Engineer: A phenylalanine on one of the target's helices is the only aromatic residue in this site. The target is the chemotaxis protein CheW from a Thermoplasmatota archaeon: MGKEEDKSSSDSLQIVVFRVGEDYLSCPIEQVREIIQLEGVTSVPSTPEKIRGIINRRGEIITVVDLPKILDLDIELNEKESQLMILFDESIGVMASEVTEIPTVSTDEIEPPSEVLESPISEKYLEGIVKHDDKLVLLTDLIAMVKNLSKEGLERAEEFSEEHSID

The starting design is a 70-residue minibinder: SEPDEFVFYGVVEYVSGNKEALDKLPEKWIEGMIRALEERVAKLPPDSESARLLRMVIQILRANLERRRQ

This is the structural model for those sequences.
Amino acid sequence: MGKEEDKSSSDSLQIVVFRVGEDYLSCPIEQVREIIQLEGVTSVPSTPEKIRGIINRRGEIITVVDLPKILDLDIELNEKESQLMILFDESIGVMASEVTEIPTVSTDEIEPPSEVLESPISEKYLEGIVKHDDKLVLLTDLIAMVKNLSKEGLERAEEFSEEHSID
Amino acid sequence: SEPDEFVFYGVVEYVSGNKEALDKLPEKWIEGMIRALEERVAKLPPDSESARLLRMVIQILRANLERRRQ
Repeated sequence: MGKEEDKSSSDSLQIVVFRVGEDYLSCPIEQVREIIQLEGVTSVPSTPEKIRGIINRRGEIITVVDLPKILDLDIELNEKESQLMILFDESIGVMASEVTEIPTVSTDEIEPPSEVLESPISEKYLEGIVKHDDKLVLLTDLIAMVKNLSKEGLERAEEFSEEHSID
Repeated sequence: SEPDEFVFYGVVEYVSGNKEALDKLPEKWIEGMIRALEERVAKLPPDSESARLLRMVIQILRANLERRRQ
């Protein structure tokens, strides 16, 4: 009998584990198309503080997002000591202190957030908790976290324009 | 300033595949951002990667204005 009742491809998840300060976070590997060492970021005048700036990656303009600022963490990342996770299907890169490993975990090992856990990030960004190598690793949906960042800004721009009756 | 922030969100959407994102913004806001970017570029070494990259952003913004004015 031993059957594969386990829906094997849906029962496991390969994740990218990365550090932000002293916290360990992760996301599904399919969200990241490239991981690079960050060498410098070109700032853009008067940009939102969640945006560190831009880089040119082989002819592509990549927006560099300040992950601590999105997560409301009081942490300053050093560009020359940081890595950038360039997201799949997006021209957005997310700064982290370090990408440490890319393990495969069972979905059964992913626990829902608990109210007793002192999470450094808001529960709305937290998809689950994985204990890996005696560390608590916070599972996030990185694309969902940064998705619509610019769309929300453009919606605010439209509201601002309407309030000032510019037409 | 605040309109420059909104223009930059339009650039982010544009480079992520939404080619019409800038069309929702007033031309004056885009012109203001172009001026701010040109001022920043003028303070950079002309051959620097930063100067080249900011000029690419300026080009995106200018193309949007040209398209609107037909």

How do they meet?

Analyst: The structures are computed, and each edit's effect is inferred from a predicted interface, with nothing measured. That phenylalanine, F160, meets the binder's F6 and W29. The binder's first helix also lays F8 against the target's V44, I51, I54 and T63, and Y9 against P48 and L149. Its other helices reach the target's loop at T42 to P45 and the strands around I61.

Engineer: The start is our first incumbent, the design to beat. Edits always name binder residues. What does E13K+L25K+L54I do? E13 hydrogen-bonds to the target's S150 and K151 backbone, L25 rests on L154, and L54 on T42.

Analyst: It is expected to hurt badly. No reliable binding arrangement emerges. Lysine at 13 may be unwelcome near the target's K151, but the other edits could share the blame.

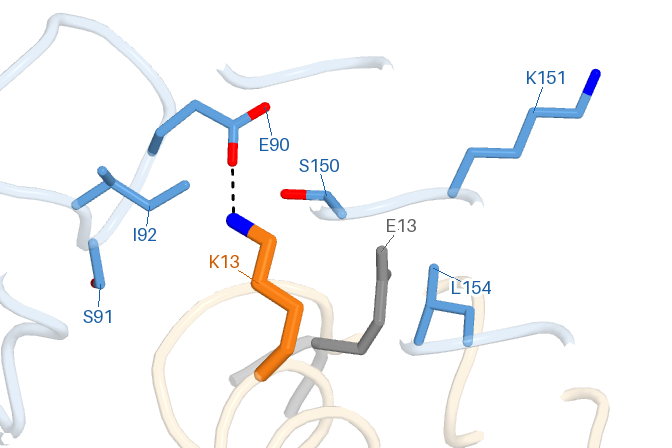
E13K near the target's S150, K151 and L154, with the old side chain gray, the new one orange and target residues blue. Throughout, dashed lines are the polar contacts of just the one model drawn; the text goes by what most predictions agree on, which may be fewer bonds.

Engineer: And S1L+R40K+L54Y? S1 grazes the target's S46, R40 hydrogen-bonds to S43, and L54 lies on T42.

Analyst: This trial is expected to help, and becomes the incumbent. Y54 keeps T42 and hydrogen-bonds to the target's S43 backbone, K40 settles on P45, and L1 makes no lasting contact. The binder's S16 also gains a bond to the S91 backbone, while E5 loses its salt bridge to R156. A closer fit along the target's loop may explain the gain.

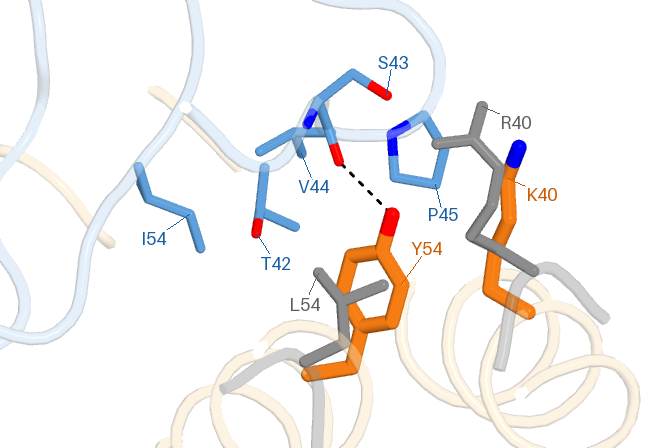
L54Y and R40K beside the target's T42, S43 and P45.

Engineer: What about V15Q+Y54L? V15 touches the target's I61 and S91, bonding to the latter through its backbone, and Y54 holds T42 and S43.

Analyst: The pair should help, so it is carried forward. Q15 keeps I61 and the backbone bond. The restored L54 covers T42, and the binder's K40 now hydrogen-bonds to S43. Tyrosine therefore seems dispensable, though neither edit can be credited alone.

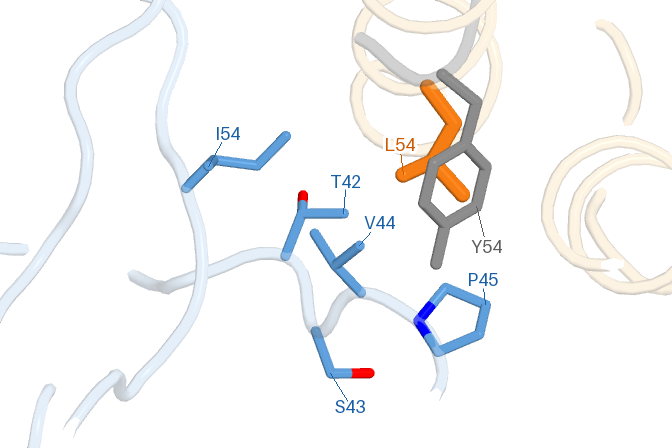
Y54L next to the target's T42, S43 and V44.

Engineer: L1I+A21I changes two loop residues that only brush the target, at S46 and L154 respectively. What happens?

Analyst: Expect it to hurt a great deal. I1 reaches the target's F160, and I21 meets G153 and L154, but the binder's F8 loses T63 and V12 loses S150. Added packing at the edges may shift the first helix out of its seat.

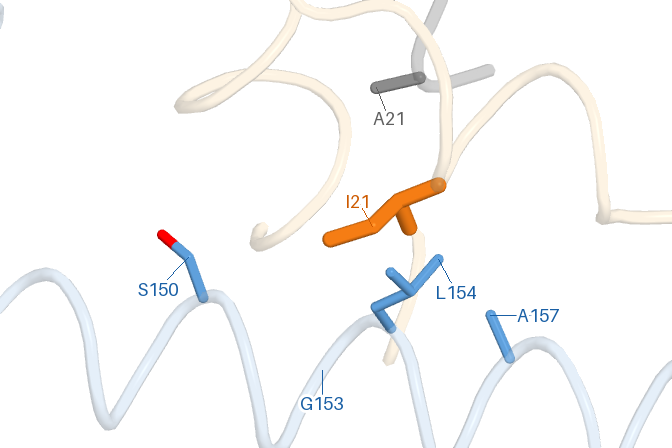
A21I facing the target's G153, L154 and A157.

Engineer: How does E13K+L25Q fare? E13 bonds to the target's S150 and lies against L154, while L25 skims L154 and A157.

Analyst: It is expected to hurt severely, with no dependable placement of the binder. Both trials with E13K end this way, consistent with a positive charge being repelled by the target's K147 and K151. Both also replace L25, however, so the cause stays open.

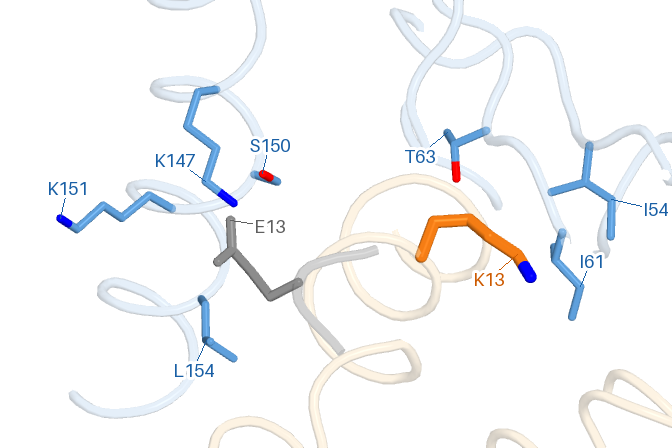
E13K among the target's K147, S150, K151 and L154.

Engineer: Take Y9F+A21R+E49Y. Y9 sits against the target's P48, L149, S150 and G153. A21 hardly reaches L154, and E49 hardly reaches N56.

Analyst: These should hurt greatly. The prediction cannot settle on a complex. Y9F removes only a hydroxyl, but from a well-packed position, and the other edits add bulk at the margins. Any could be responsible.

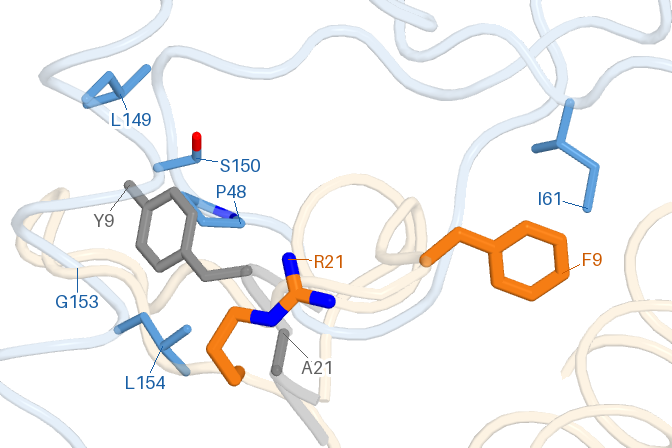
Y9F and A21R with the target's P48, L149, G153 and L154.

Engineer: And N18F+E49D? N18 has only glancing contact with the target's L154, as E49 does with N56.

Analyst: The pair is expected to hurt sharply, leaving the docking uncertain. Such faint contacts don't explain it. Asparagine often supports tight turns, so the binder's own loop might be affected.

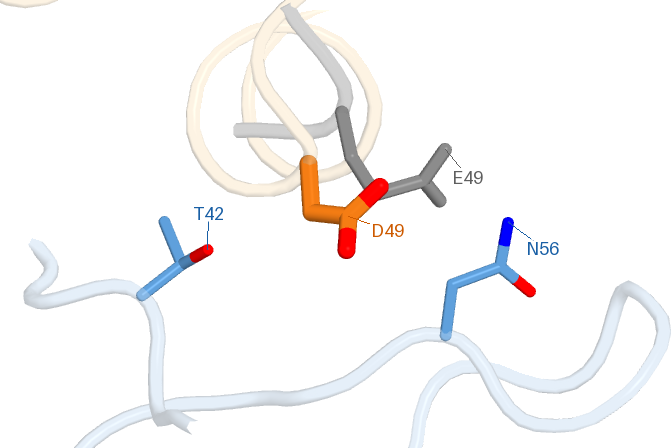
E49D near the target's T42 and N56.

Engineer: What of L37K+R52L+M56K? L37 rests on the target's P45, M56 on I61, and R52 has no consistent partner.

Analyst: This is predicted to hurt heavily, and no trustworthy complex forms. Two nonpolar contacts receive charged side chains, which are costly to shield from water. That is a plausible cause, though R52L comes along too.

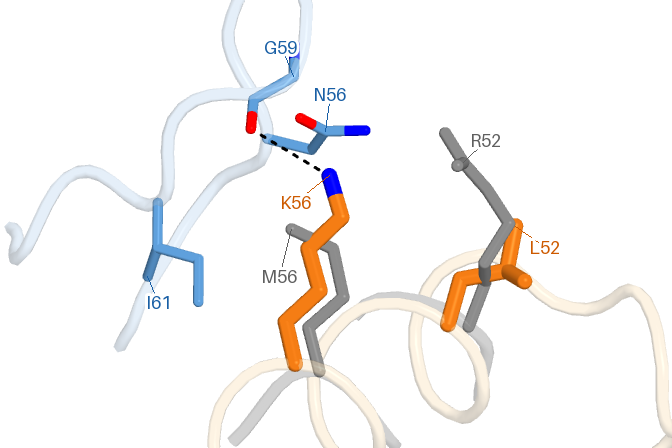
M56K and R52L by the target's N56, G59 and I61.

Engineer: Consider D4L+K24Y+L54D. D4 touches the target's S46, K24 forms a salt bridge with E158, and L54 covers T42.

Analyst: Together they should hurt a lot. L4 and D54 only graze the target's loop, and Y24 finds no partner. The binder's K40 also loses its bond to S43, and L53 leaves I61. A short, charged aspartate probably cannot replace leucine's packing, although all three positions give up contact.

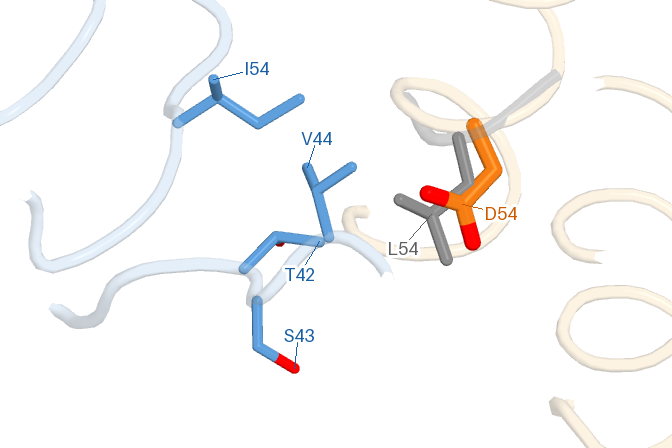
L54D beside the target's T42, S43 and I54.

Engineer: How about V12I+Q15L+S50D? V12 touches the target's T63, I92 and S150, Q15 has I61 and the backbone bond to S91, and S50 hydrogen-bonds to T42.

Analyst: The combination is expected to help, making it the incumbent. I12 keeps T63 and I92 and trades the target's S150 for I51. L15 and D50 preserve their predecessors' contacts, while the binder's K24 loses its salt bridge. Isoleucine's extra carbon may fill the nonpolar patch better, and leucine is a natural partner for I61, but their shares cannot be separated.

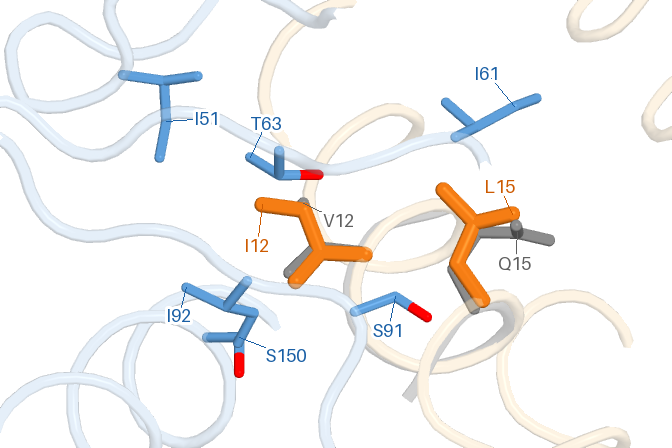
V12I and Q15L against the target's I51, I61, T63 and I92.

Engineer: What does F6L+L53Q bring? F6 spans the target's R156, A157 and F160, and L53 lies across I54, I55, N56 and I61.

Analyst: It is expected to hurt. L6 loses R156. Q53 gains a hydrogen bond to the target's T42 but lets go of I54 and I61, and the binder's F8 loses that same I54. The new bond apparently does not repay the lost packing.

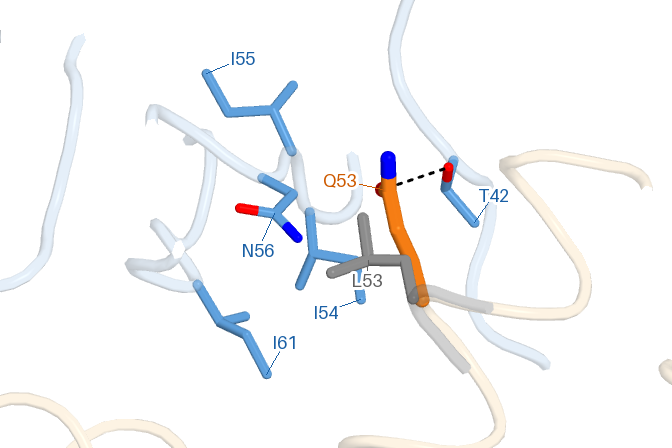
L53Q amid the target's T42, I54, N56 and I61.

Engineer: And P26V+L37E? P26 leans on the target's I166 and D167, and L37 on P45.

Analyst: Those should hurt severely, with the binder's position left unresolved. Like lysine earlier, glutamate puts a charge against the target's nonpolar proline ring. Removing the binder's own proline may also loosen its loop.

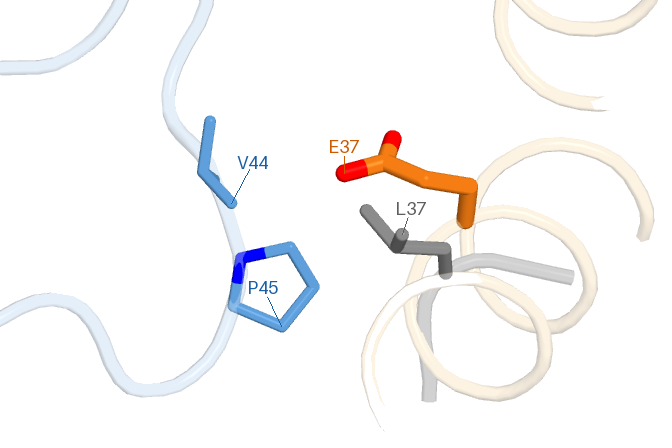
L37E facing the target's V44 and P45.

Engineer: What follows from F8T+S16Y? F8 touches the target's V44, T47, P48, I51, I54 and T63. S16 hydrogen-bonds to E90 and the S91 backbone.

Analyst: The prediction is that it hurts greatly. T8 retains only P48. Y16 lies against the target's E90, I92 and K147 without serine's hydrogen bonds, and the binder's E13 loses a salt bridge it has with K147 in the incumbent. Threonine looks too small for the ring's pocket, though the lost polar contacts may matter too.

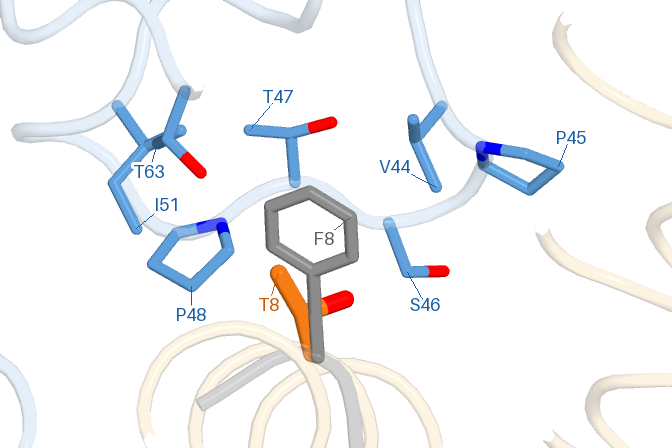
F8T with the target's V44, P48, I51 and T63.

Engineer: How does E2D+L15Y+L53K compare? E2 has no regular contact, L15 holds the target's I61 and S91, and L53 covers I54 through N56 and I61.

Analyst: It is expected to hurt badly, and no convincing arrangement appears. Lysine brings charge to a largely nonpolar surface, while tyrosine could crowd the target's I61.

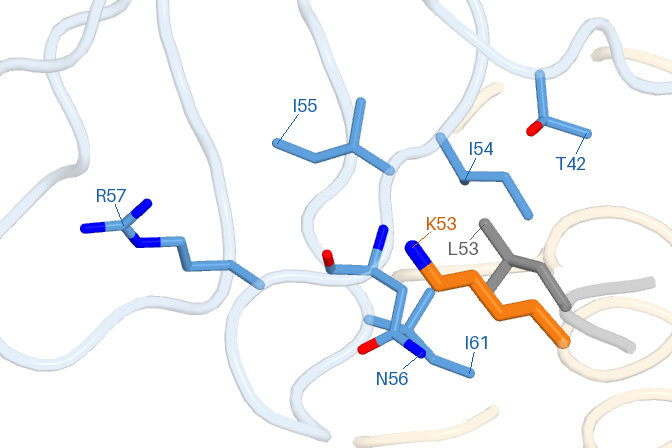
L53K near the target's I54, I55, R57 and I61.

Engineer: Then E5Y+L15K+L54V? E5 rests on the target's P48, L15 on I61 with its backbone bond to S91, and L54 on T42.

Analyst: This set should hurt substantially. Y5 adds the target's T47, and K15 bonds to the I61 backbone but drops the S91 bond. V54 scarcely reaches T42, and the binder's E13 loses its salt bridge. Valine may be too short, and the first helix may shift.

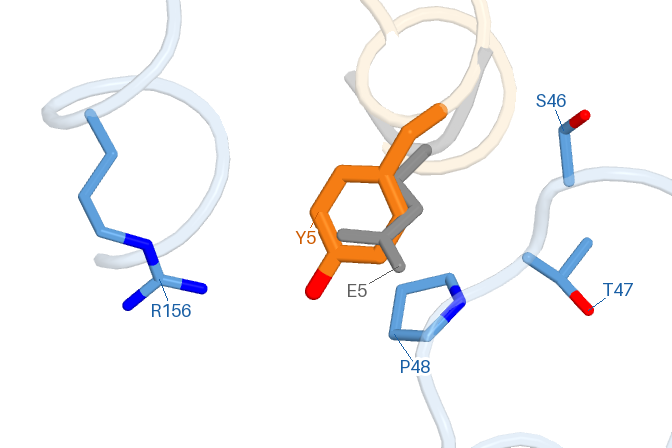
E5Y alongside the target's T47, P48 and R156.

Engineer: What about E5Q+F6R+A36F? E5 touches the target's P48, F6 covers R156, A157 and F160, and A36 just brushes P45.

Analyst: It is expected to hurt strongly. Q5 and R6 bond to the target's backbone at T47 and G153 respectively, and F36 gains P45. Yet R6 leaves F160 and sets a positive charge beside R156. As with the earlier leucine, losing the ring may be costly.

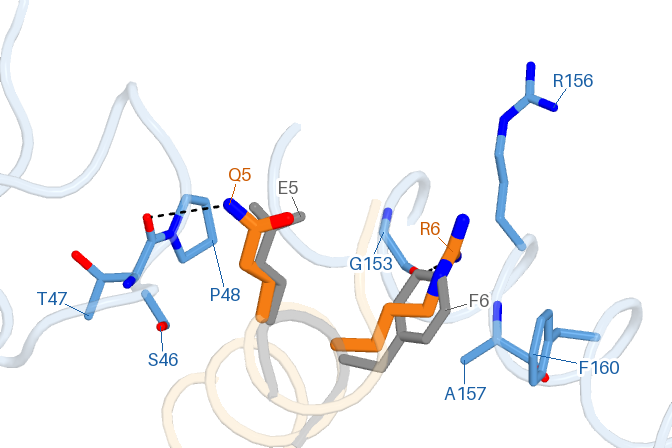
F6R and E5Q near the target's T47, R156 and F160.

Engineer: And L25F+P26V+L53Y? L25 skims the target's L154 and A157, P26 touches I166 and D167, and L53 spans I54 through N56 and I61.

Analyst: Expect these to hurt badly, with no reliable complex. Tyrosine may be too bulky at 53, but P26V also appears in another trial that loses its placement, so the loop is equally suspect.

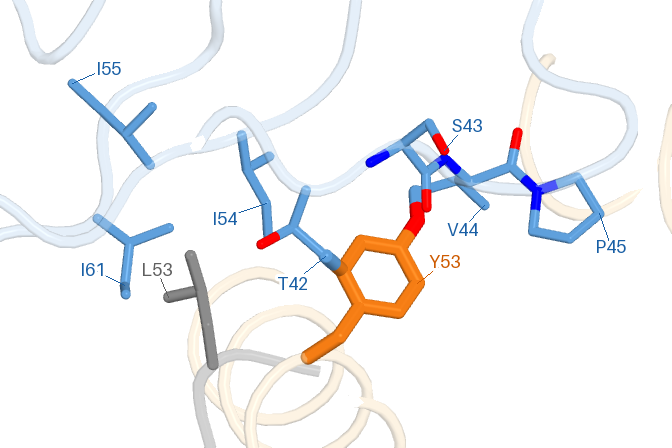
L53Y by the target's T42, I54, I55 and I61.

Engineer: Which design comes out best overall?

Analyst: The incumbent carrying S1L+V12I+V15L+R40K+S50D relative to the start. It is predicted to bind far better, with a confidently modelled interface: LEPDEFVFYGVIEYLSGNKEALDKLPEKWIEGMIRALEEKVAKLPPDSEDARLLRMVIQILRANLERRRQ

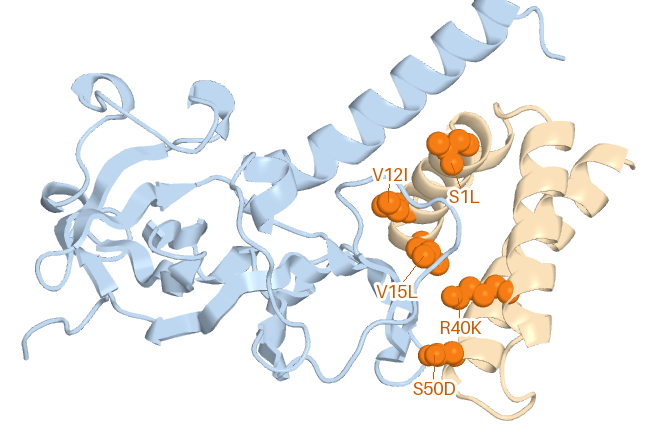
The final complex, with the target pale blue, the binder pale orange and side chains that differ from the start as orange spheres.

Engineer: So what does this target want from a binder?

Analyst: Every trial combines edits, so preferences at single positions are tentative. The predictions favor a first helix with aromatics at 6, 8 and 9: F6 on the target's F160, F8 in the pocket around V44, I51 and I54, and Y9 between P48 and L149. The binder's I12 and L15 add aliphatic packing, while E13 and S16 supply polar partners for the target's K147, S150 and E90.

Elsewhere they favor the binder's P26 and W29 near the target's I166 and F160, leucines at 37, 53 and 54, and methionine at 56. The binder's K40 and D50 hydrogen-bond to the target's S43 and T42. The predictions argue against lysine at 13, charges on the nonpolar contacts, smaller side chains at 8 or 54, and extra bulk in the loop around 18 to 25.